Student: The target is the sulfur carrier protein ThiS adenylyltransferase.

Target sequence: MREEDVIHQNRFIRQQGLVPHEPLSQLTVTVIGVGAIGRQVALQLAAMGARRLQLIDFDEVDLSNVTTQGYRHRDIGRSKVDVMQEAIRDLDAEIEVVNINDRYRFRMEIGDAVFCCVDSISDRSAIWRTVKDRCQFWADGRMLGETLRVLTATDAVSREHYSSTLFPQQEAQAGSCTSRSTIYAASIAAGLMLHQFTRWLRGIEVDHDVLLNLMAGEYVTDLEQRKEFDADRHHS

Starting minibinder: MTEETFKLAVEQLKIQAPWLSSQFSGPVVLYLKGMISEEKLERAAEKFREHVERIVDKHLEFVEQYLEDRERRGE

A model of the two together, with the target as the first chain:
Amino acid sequence: MREEDVIHQNRFIRQQGLVPHEPLSQLTVTVIGVGAIGRQVALQLAAMGARRLQLIDFDEVDLSNVTTQGYRHRDIGRSKVDVMQEAIRDLDAEIEVVNINDRYRFRMEIGDAVFCCVDSISDRSAIWRTVKDRCQFWADGRMLGETLRVLTATDAVSREHYSSTLFPQQEAQAGSCTSRSTIYAASIAAGLMLHQFTRWLRGIEVDHDVLLNLMAGEYVTDLEQRKEFDADRHHS
Amino acid sequence: MTEETFKLAVEQLKIQAPWLSSQFSGPVVLYLKGMISEEKLERAAEKFREHVERIVDKHLEFVEQYLEDRERRGE
């Protein structure tokens, strides 16, 4: 280990104790979809110190993505994964970024940690079927209006729970909120996903199903998971 | 609260309810597969009930806030 490298990596000083640098630097992290949620996830991973990122998306930037996803007007018509690679390299040129300008396909190599940021339940189901046994960490971000759900799978129990949240596309919710997207709701969903990821990196308990209704101020975590305390050991 | 904001707030509760129900379906599936204990299922059911009650309470709060604001506008 070079002592000069420690000095040059001091950009992480303010996240010490919250984001463990060494475990993060050992992973390849895949982000599937770099739209509203996925763009924020990828940028935050780069900022936090991820060293190897794989980005999978077949879309080009359009005008609405400027407002809803934070792409620049000058990016219109460009491949989203190429724009993302440029932005990540501007942040830290040493980050290895692998762009795949295509939809996910089962033959693709996949990272140790996978962030699923696609926007349909059928796409989630198709990807999950092929990925569930090939990664150590899986996160899925869902957004309708200002109501967010973040699902994480890290073990056999949470994988079964995640599978139970998948349903046929025709049962998807409908309403005026299904067409709405805001950059701030997407940013909050991304932050929630990364929070669970940092808990996993630290080896502490992960909330595998998080629901947040911003308008109501309602935050709900795992219903079935709770730390148990031995109350008898605290009597004195 | 305007009529438009009130409608959007109610729509968020409409989204939350089935997702909360789905959150509880997980423990039921896990229990039936022998992956969690009856005690953990009962705890999940208690939390589910609490959050269902909060949805009702929030709905009533939005109704009250809307009606109070409408009255201030001179309805």
């Amino acid at each position: 280990m070079r002592e000069e490298d420690v000095i040059h990596q001091n950009r992480f000083i303010r996240q010490q104790g919250l984001v463990p640098h060494e475990p993060l630097s050992q992973l390849t992290v895949t982000v599937i979809g770099v739209g509203a949620i996925g763009r924020q996830v990828a940028l935050q991973l780069a900022a936090m110190g991820a060293r190897r990122l794989q980005l999978i998306d077949f879309d080009e930037v359009d005008l609405s993505n400027v407002t809803t996803q934070g792409y620049r007007h000058r990016d219109i018509g460009r491949s989203k994964v190429d724009v993302m690679q440029e932005a990540i390299r501007d942040l830290d040129a040493e980050i290895e970024v692998v762009n795949i300008n295509d939809r996910y396909r089962f033959r693709m190599e996949i990272g140790d940690a996978v962030f699923c940021c696609v926007d349909s339940i059928s796409d989630r189901s198709a990807i999950w079927r092929t990925v569930k046994d090939r990664c150590q960490f899986w996160a899925d971000g869902r957004m309708l209006g200002e109501t967010l759900r973040v699902l994480t799978a890290t073990d056999a129990v949470s994988r079964e729970h995640y599978s139970s949240t998948l349903f046929p596309q025709q049962e998807a919710q409908a309403g005026s909120c299904t067409s709405r997207s805001t950059i701030y709701a997407a940013s909050i969903a991304a932050g929630l996903m990364l929070h669970q990821f940092t808990r996993w990196l630290r080896g502490i308990e992960v909330d595998h199903d998080v629901l947040l209704n911003l308008m109501a101020g309602e935050y709900v975590t795992d219903l079935e998971q709770r730390k148990e305390f031995d109350a008898d050991r605290h009597h004195s | 609260m305007t009529e438009e904001t009130f409608k959007l707030a109610v729509e968020q509760l409409k989204i939350q309810a089935p997702w909360l129900s789905s959150q509880f379906s997980g423990p039921v599936v896990l229990y039936l597969k022998g992956m969690i204990s009856e005690e953990k299922l009962e705890r999940a059911a208690e939390k589910f009930r609490e959050h269902v009650e909060r949805i009702v309470d929030k709905h009533l709060e939005f109704v009250e806030q809307y009606l109070e604001d409408r009255e201030r506008r001179g309805e």

Tutor: All the structures and binding outcomes here are computed by a model, and none is measured.

Student: What happens in the first round, with K58E/F62L?

Tutor: Binder Lys58 and Phe62, in helix 2, both rest against target Ala216, and the lysine hydrogen-bonds to its backbone. The variant is predicted to bind far worse, with no reliable placement on the target. Glutamate cannot donate that bond and may repel target Glu218, though losing the ring could also matter.

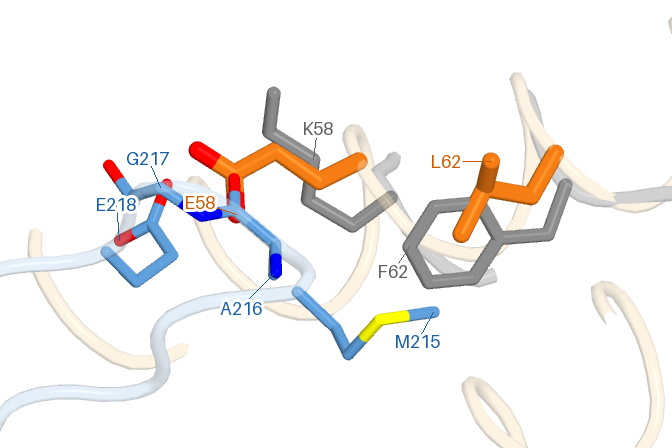
K58E/F62L overlaid on the earlier pose near target Ala216 and Glu218, with old side chains gray, new ones orange and target residues blue. Each close-up shows one of several predicted models, with close polar atoms joined by dashes; the description keeps to bonds found in a majority of the models.

Student: And P18A?

Tutor: Binder Pro18, in helix 1, lies against target Gln173. The mutation gives a better predicted binder, which becomes the incumbent. Ala18 makes no stable contact, while binder Gln12 gains target Gly145 and binder Gln16 loses target Leu211. Alanine may simply suit the helix better.

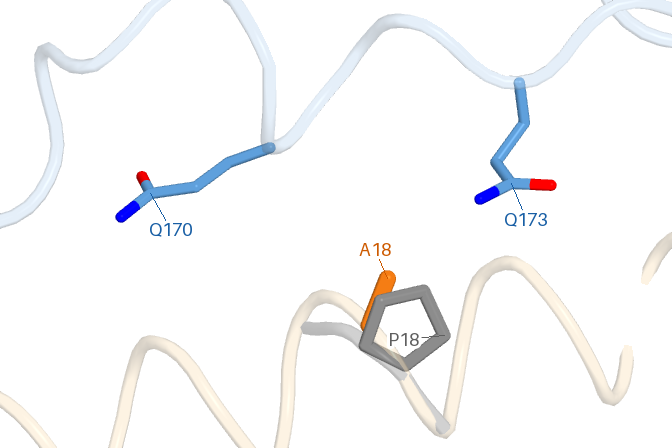
P18A beside target Gln170 and Gln173.

Student: What does E11Q/I15E/Q23M/M35R do?

Tutor: In helix 1, Glu11 hydrogen-bonds to target Ser176 and Cys177, Ile15 nestles against target Leu144, Thr147 and Cys177, and Gln23 hydrogen-bonds to target Asp209. The binder's loop residue Met35 covers target Ala156, Val157 and Glu160. This is a far poorer predicted binder. Gln11 and Met23 lose the bonds to the target backbone, Glu15 keeps only Leu144, and Arg35 trades packing for a salt bridge with Glu160. Putting charges on nonpolar surfaces probably adds to the cost.

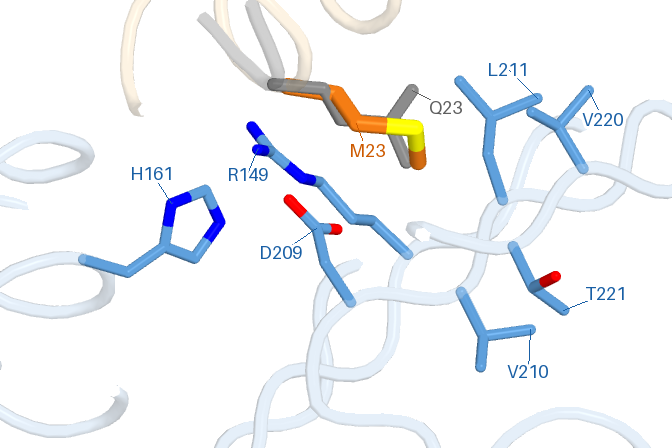
Q23M among target Asp209, Val210, Leu211 and Val220.

Student: How about E4L/L8D/A9L/I15L, all in helix 1?

Tutor: Binder Glu4 has no stable partner, Leu8 grazes target Arg180 and Met215, Ala9 sits against that methionine, and Ile15 occupies the target's Leu144 patch. The design is predicted to bind far worse and finds no dependable pose. Crowding at position 9 or a changed shape at 15 could be responsible.

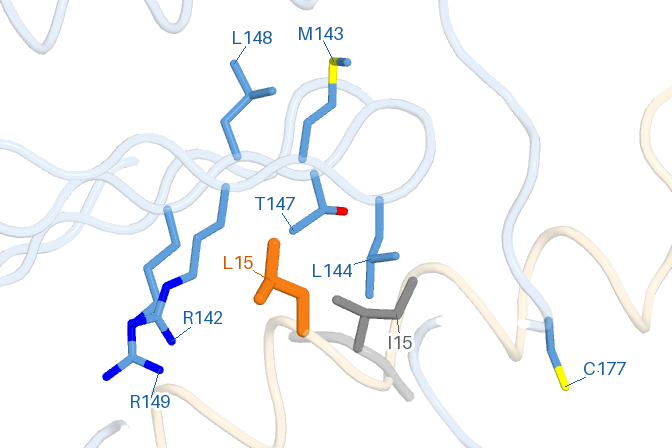
I15L near target Leu144, Thr147 and Cys177.

Student: And A9S/L13R/I15M/Q23R?

Tutor: Binder Ala9, Ile15 and Gln23 meet target Met215, Leu144 and Asp209 respectively, while Leu13 brushes target Asn213 and Ala216. The result is a far poorer predicted binder. Its placement is too uncertain to read contacts from, so no single mutation can be blamed.

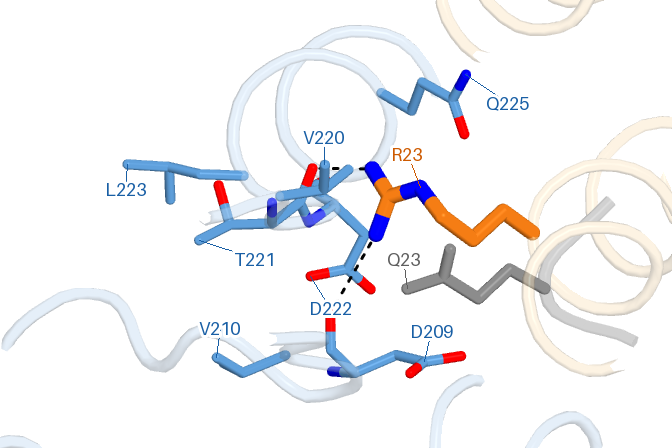
Q23R near target Asp209, Val220 and Asp222.

Student: What comes of Q16L/K58S?

Tutor: Binder Gln16 hydrogen-bonds to target Asn213, Lys58 bonds to the backbone of target Ala216, and both touch target Glu218. This pair is predicted to bind far worse, without a settled pose. Leucine cannot make glutamine's bond and serine probably cannot reach Ala216, but their effects aren't separated here.

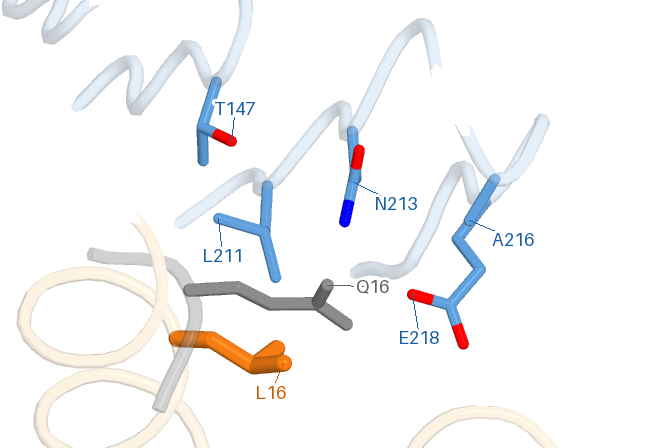
Q16L near target Leu211, Asn213 and Glu218.

Student: What about L13H/W19S?

Tutor: Binder Leu13 only skims the target, whereas Trp19 spreads across target residues including Arg142, Leu144, Arg149 and Leu211. A far poorer predicted binder results, with no convincing placement. Serine likely leaves the indole's broad footprint empty, although His13 may contribute.

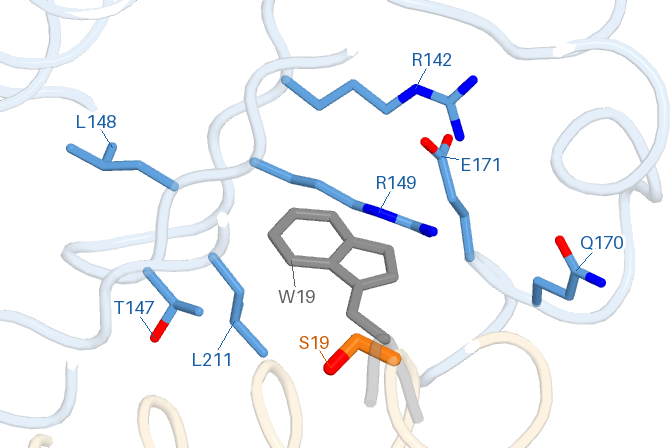
W19S overlaid on the earlier pose, near target Arg142, Arg149 and Leu211.

Student: And M35V/K58I?

Tutor: Binder Met35 spans target Ala156, Val157 and Glu160, and Lys58 has its bond to target Ala216. The variant is predicted to bind worse. Val35 reaches only Val157, and Ile58 still touches target Ala216 and Glu218 but loses the hydrogen bond. Either loss could explain the decline.

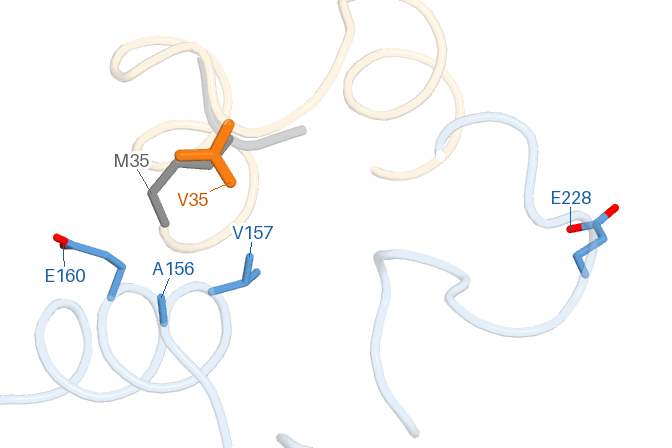
M35V beside target Ala156, Val157 and Glu160.

Student: How does I15W/Q16L fare?

Tutor: Binder Ile15 fits against target Leu144, Thr147 and Cys177, while Gln16 bonds to target Asn213. Changing both makes a far poorer predicted binder that lacks a reliable pose. Tryptophan may be too bulky for isoleucine's place, though this round doesn't isolate it.

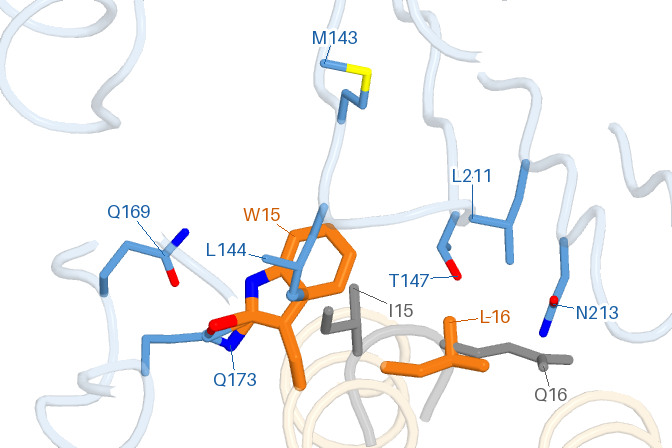
I15W/Q16L near target Leu144, Thr147, Leu211 and Asn213.

Student: What about E11L/K14L/M35N/F48V?

Tutor: Binder Glu11 bonds to target Ser176 and Cys177, Lys14 grazes target Gln173, Met35 covers target Val157, and Phe48 in helix 2 leans on target Leu223. This design is predicted to bind far worse, and its position is uncertain. Several separate footholds probably weaken at once.

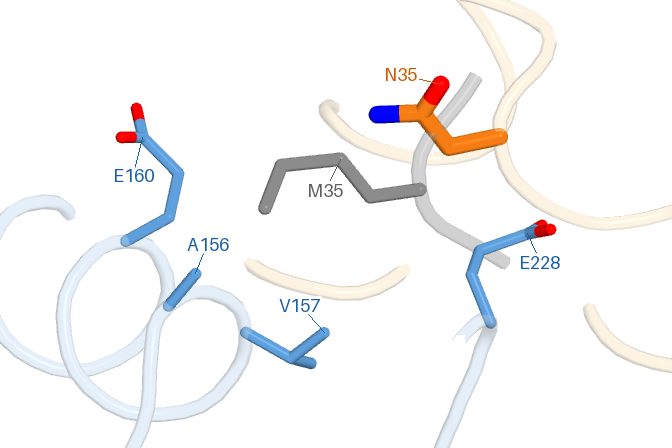
M35N overlaid on the earlier pose, near target Ala156, Val157 and Glu160.

Student: And Q23K/K47N?

Tutor: Binder Gln23 hydrogen-bonds to target Asp209, and Lys47 in helix 2 to the backbone of target Asp222. The variant is predicted to bind better and becomes the incumbent. Lys23 keeps a bond to Asp209's backbone, adds a salt bridge to its side chain and reaches target Val220 and Thr221. Asn47 bonds to the target backbone at Leu223 and Gln225. A positive charge plausibly suits this acidic spot, but the mutations share the credit.

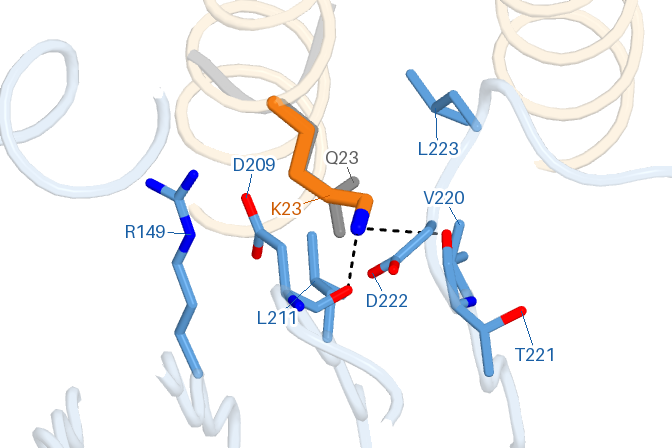
Q23K among target Asp209, Val220, Thr221 and Asp222.

Student: What happens with Q16L/P27S?

Tutor: Binder Gln16 lies against target Leu211, Asn213 and Glu218, bonding to the asparagine, and Pro27 in helix 1 brushes target His161 and Glu224. This is a better predicted binder, so both mutations carry forward. Leu16 keeps that packing without the bond, Ser27 grazes His161, and binder Glu11 regains backbone bonds to target Ser176 and Cys177. Removing proline may relax the helix. The earlier Q16L setbacks may therefore reflect its companion mutations or the different background.

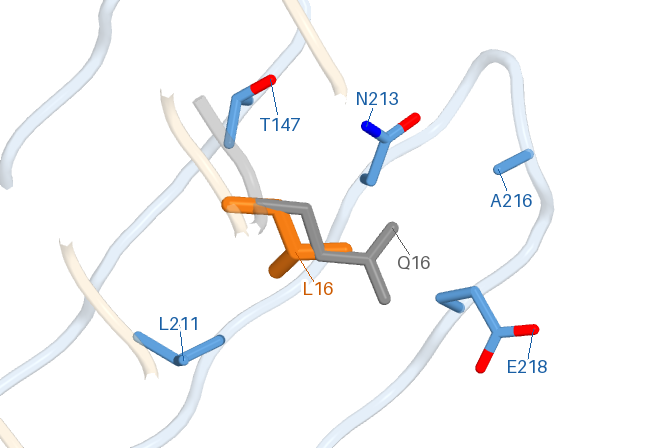
Q16L beside target Leu211, Asn213 and Glu218.

Student: How about A18P/S22D/K23R/S27V?

Tutor: Binder Ala18 and Ser27 skim target Gln173 and His161 respectively, Ser22 hydrogen-bonds to target Arg149, and Lys23 now pairs with target Asp222. The combination is predicted to bind far worse. Asp22 forms a salt bridge with Arg149 and Arg23 keeps lysine's contacts, while Pro18 and Val27 offer little. Binder Glu11 loses contacts with target Ser176, perhaps because the restored proline distorts helix 1.

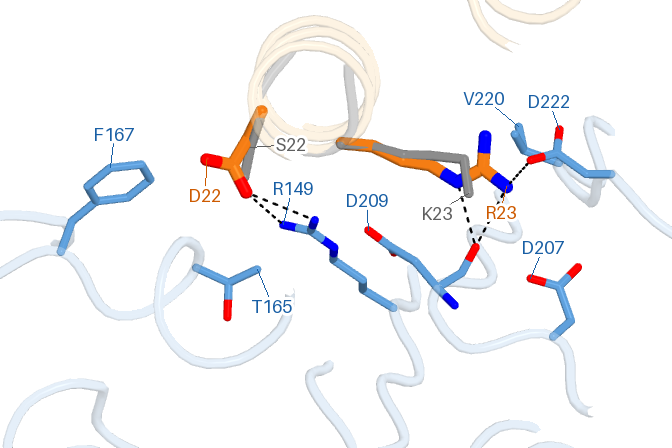
S22D/K23R near target Arg149, Asp209 and Asp222.

Student: And L8V/M35A?

Tutor: Binder Leu8 lightly touches target Ser176 and Cys177, and Met35 rests on target Val157 and Glu160. This makes a far poorer predicted binder. Val8 stays peripheral, and Ala35 hardly reaches Val157. Lost loop packing is a likely cause, though valine is also less comfortable in a helix.

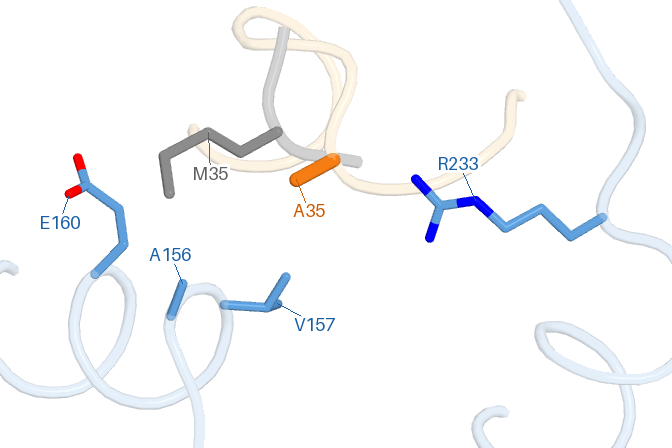
M35A near target Val157 and Glu160.

Student: What does S22D/V63A do?

Tutor: Binder Ser22 bonds to target Arg149, while Val63 in helix 2 has no lasting target contact. The variant is predicted to bind about as well as the incumbent, which stays. Asp22 makes a salt bridge with Arg149, and Ala63 remains uninvolved. The cost of stripping water from the charges may offset their attraction.

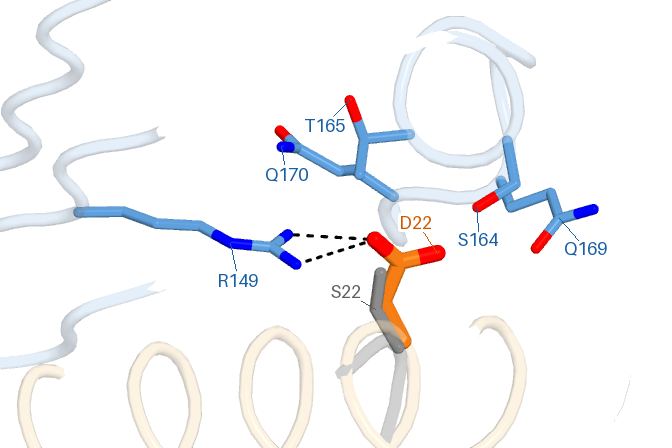
S22D beside target Arg149 and Thr165.

Student: What about E4D/L8K/E11P/N47G?

Tutor: Binder Glu4 now pairs with target Arg180, Leu8 grazes target Ser176 and Cys177, Glu11 bonds to their backbone, and Asn47 bonds to that of target Thr221. The result is a far poorer predicted binder. Asp4, Lys8 and Pro11 hold no stable contacts, and Gly47 merely brushes target Leu223. Proline probably disrupts helix 1, compounding the lost bonds.

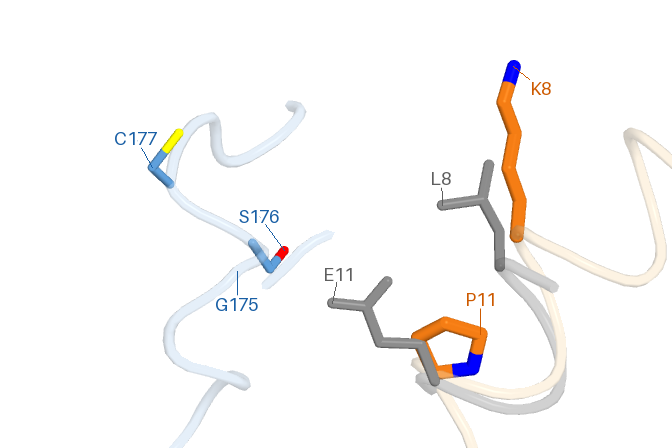
L8K/E11P near target Gly175, Ser176 and Cys177.

Student: And I15Y/G26Y?

Tutor: Binder Ile15 contacts target Leu144, Thr147 and Cys177, and Gly26, further along helix 1, just reaches target His161 and Ser164. The design is predicted to bind far worse. Tyr26 settles against both of those, but Tyr15 loses Thr147, and binder Ala9 loses target Met215. The larger rings may push the helix out of place.

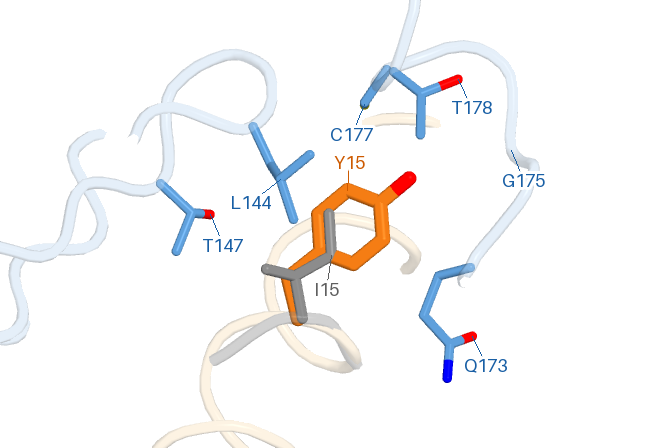
I15Y near target Leu144, Thr147 and Cys177.

Student: How does S22D/V52S/D57E/V63A fare?

Tutor: Binder Ser22 bonds to target Arg149, and Val52, Asp57 and Val63 in helix 2 have no stable target partners. This variant is a better predicted binder and takes over as incumbent. Asp22 pairs with Arg149, and binder His51 gains a hydrogen bond to target Glu218. Both also appear with S22D/V63A alone, so the improvement seems to need V52S or D57E. Neither makes a stable target contact, leaving the gain unexplained.

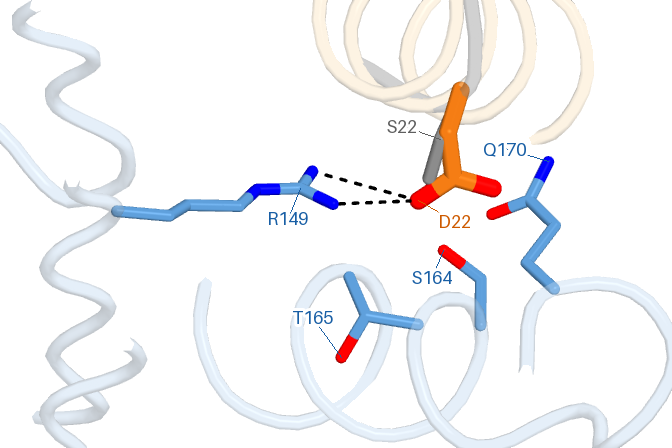
S22D near target Arg149, Ser164 and Thr165.

Student: Which design is best overall?

Tutor: That one, carrying Q16L/P18A/S22D/Q23K/P27S/K47N/V52S/D57E/V63A. It is predicted to bind far better than the start, with a confidently modelled interface.

Final sequence: MTEETFKLAVEQLKILAAWLSDKFSGSVVLYLKGMISEEKLERAAENFREHSERIVEKHLEFAEQYLEDRERRGE

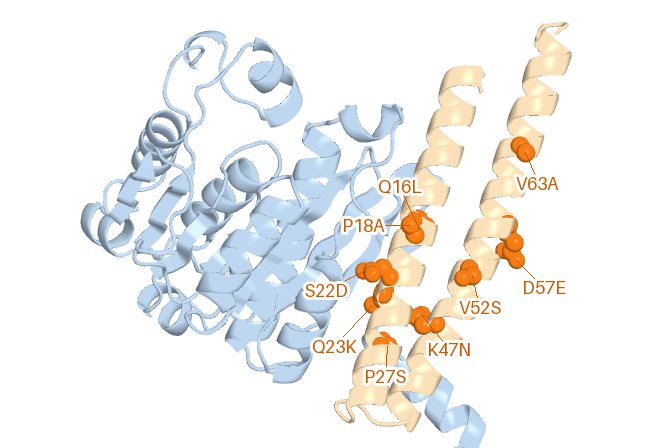
The final complex, with the target pale blue, the binder pale orange and side chains that differ from the start as orange spheres.

Student: So what does this target want from a binder?

Tutor: The predictions favor a nonpolar center on helix 1, with Ile15, Leu16 and Trp19 covering the surface around target Leu144, Thr147 and Leu211. Polar groups flank it: binder Glu11 and Gln12 hydrogen-bond to the target backbone, acidic Asp22 meets target Arg149, and basic Lys23 sits by target Asp209 and Asp222. Further out, they favor a long Met35 on target Val157, and Lys58 with Phe62 at target Ala216.

Designs fare worse with proline at binder positions 11, 18 or 27, charge or large rings at 15, or shorter side chains at 19, 35 or 58. Apart from position 18, those lessons come from combined mutations, so each residue's share remains an inference.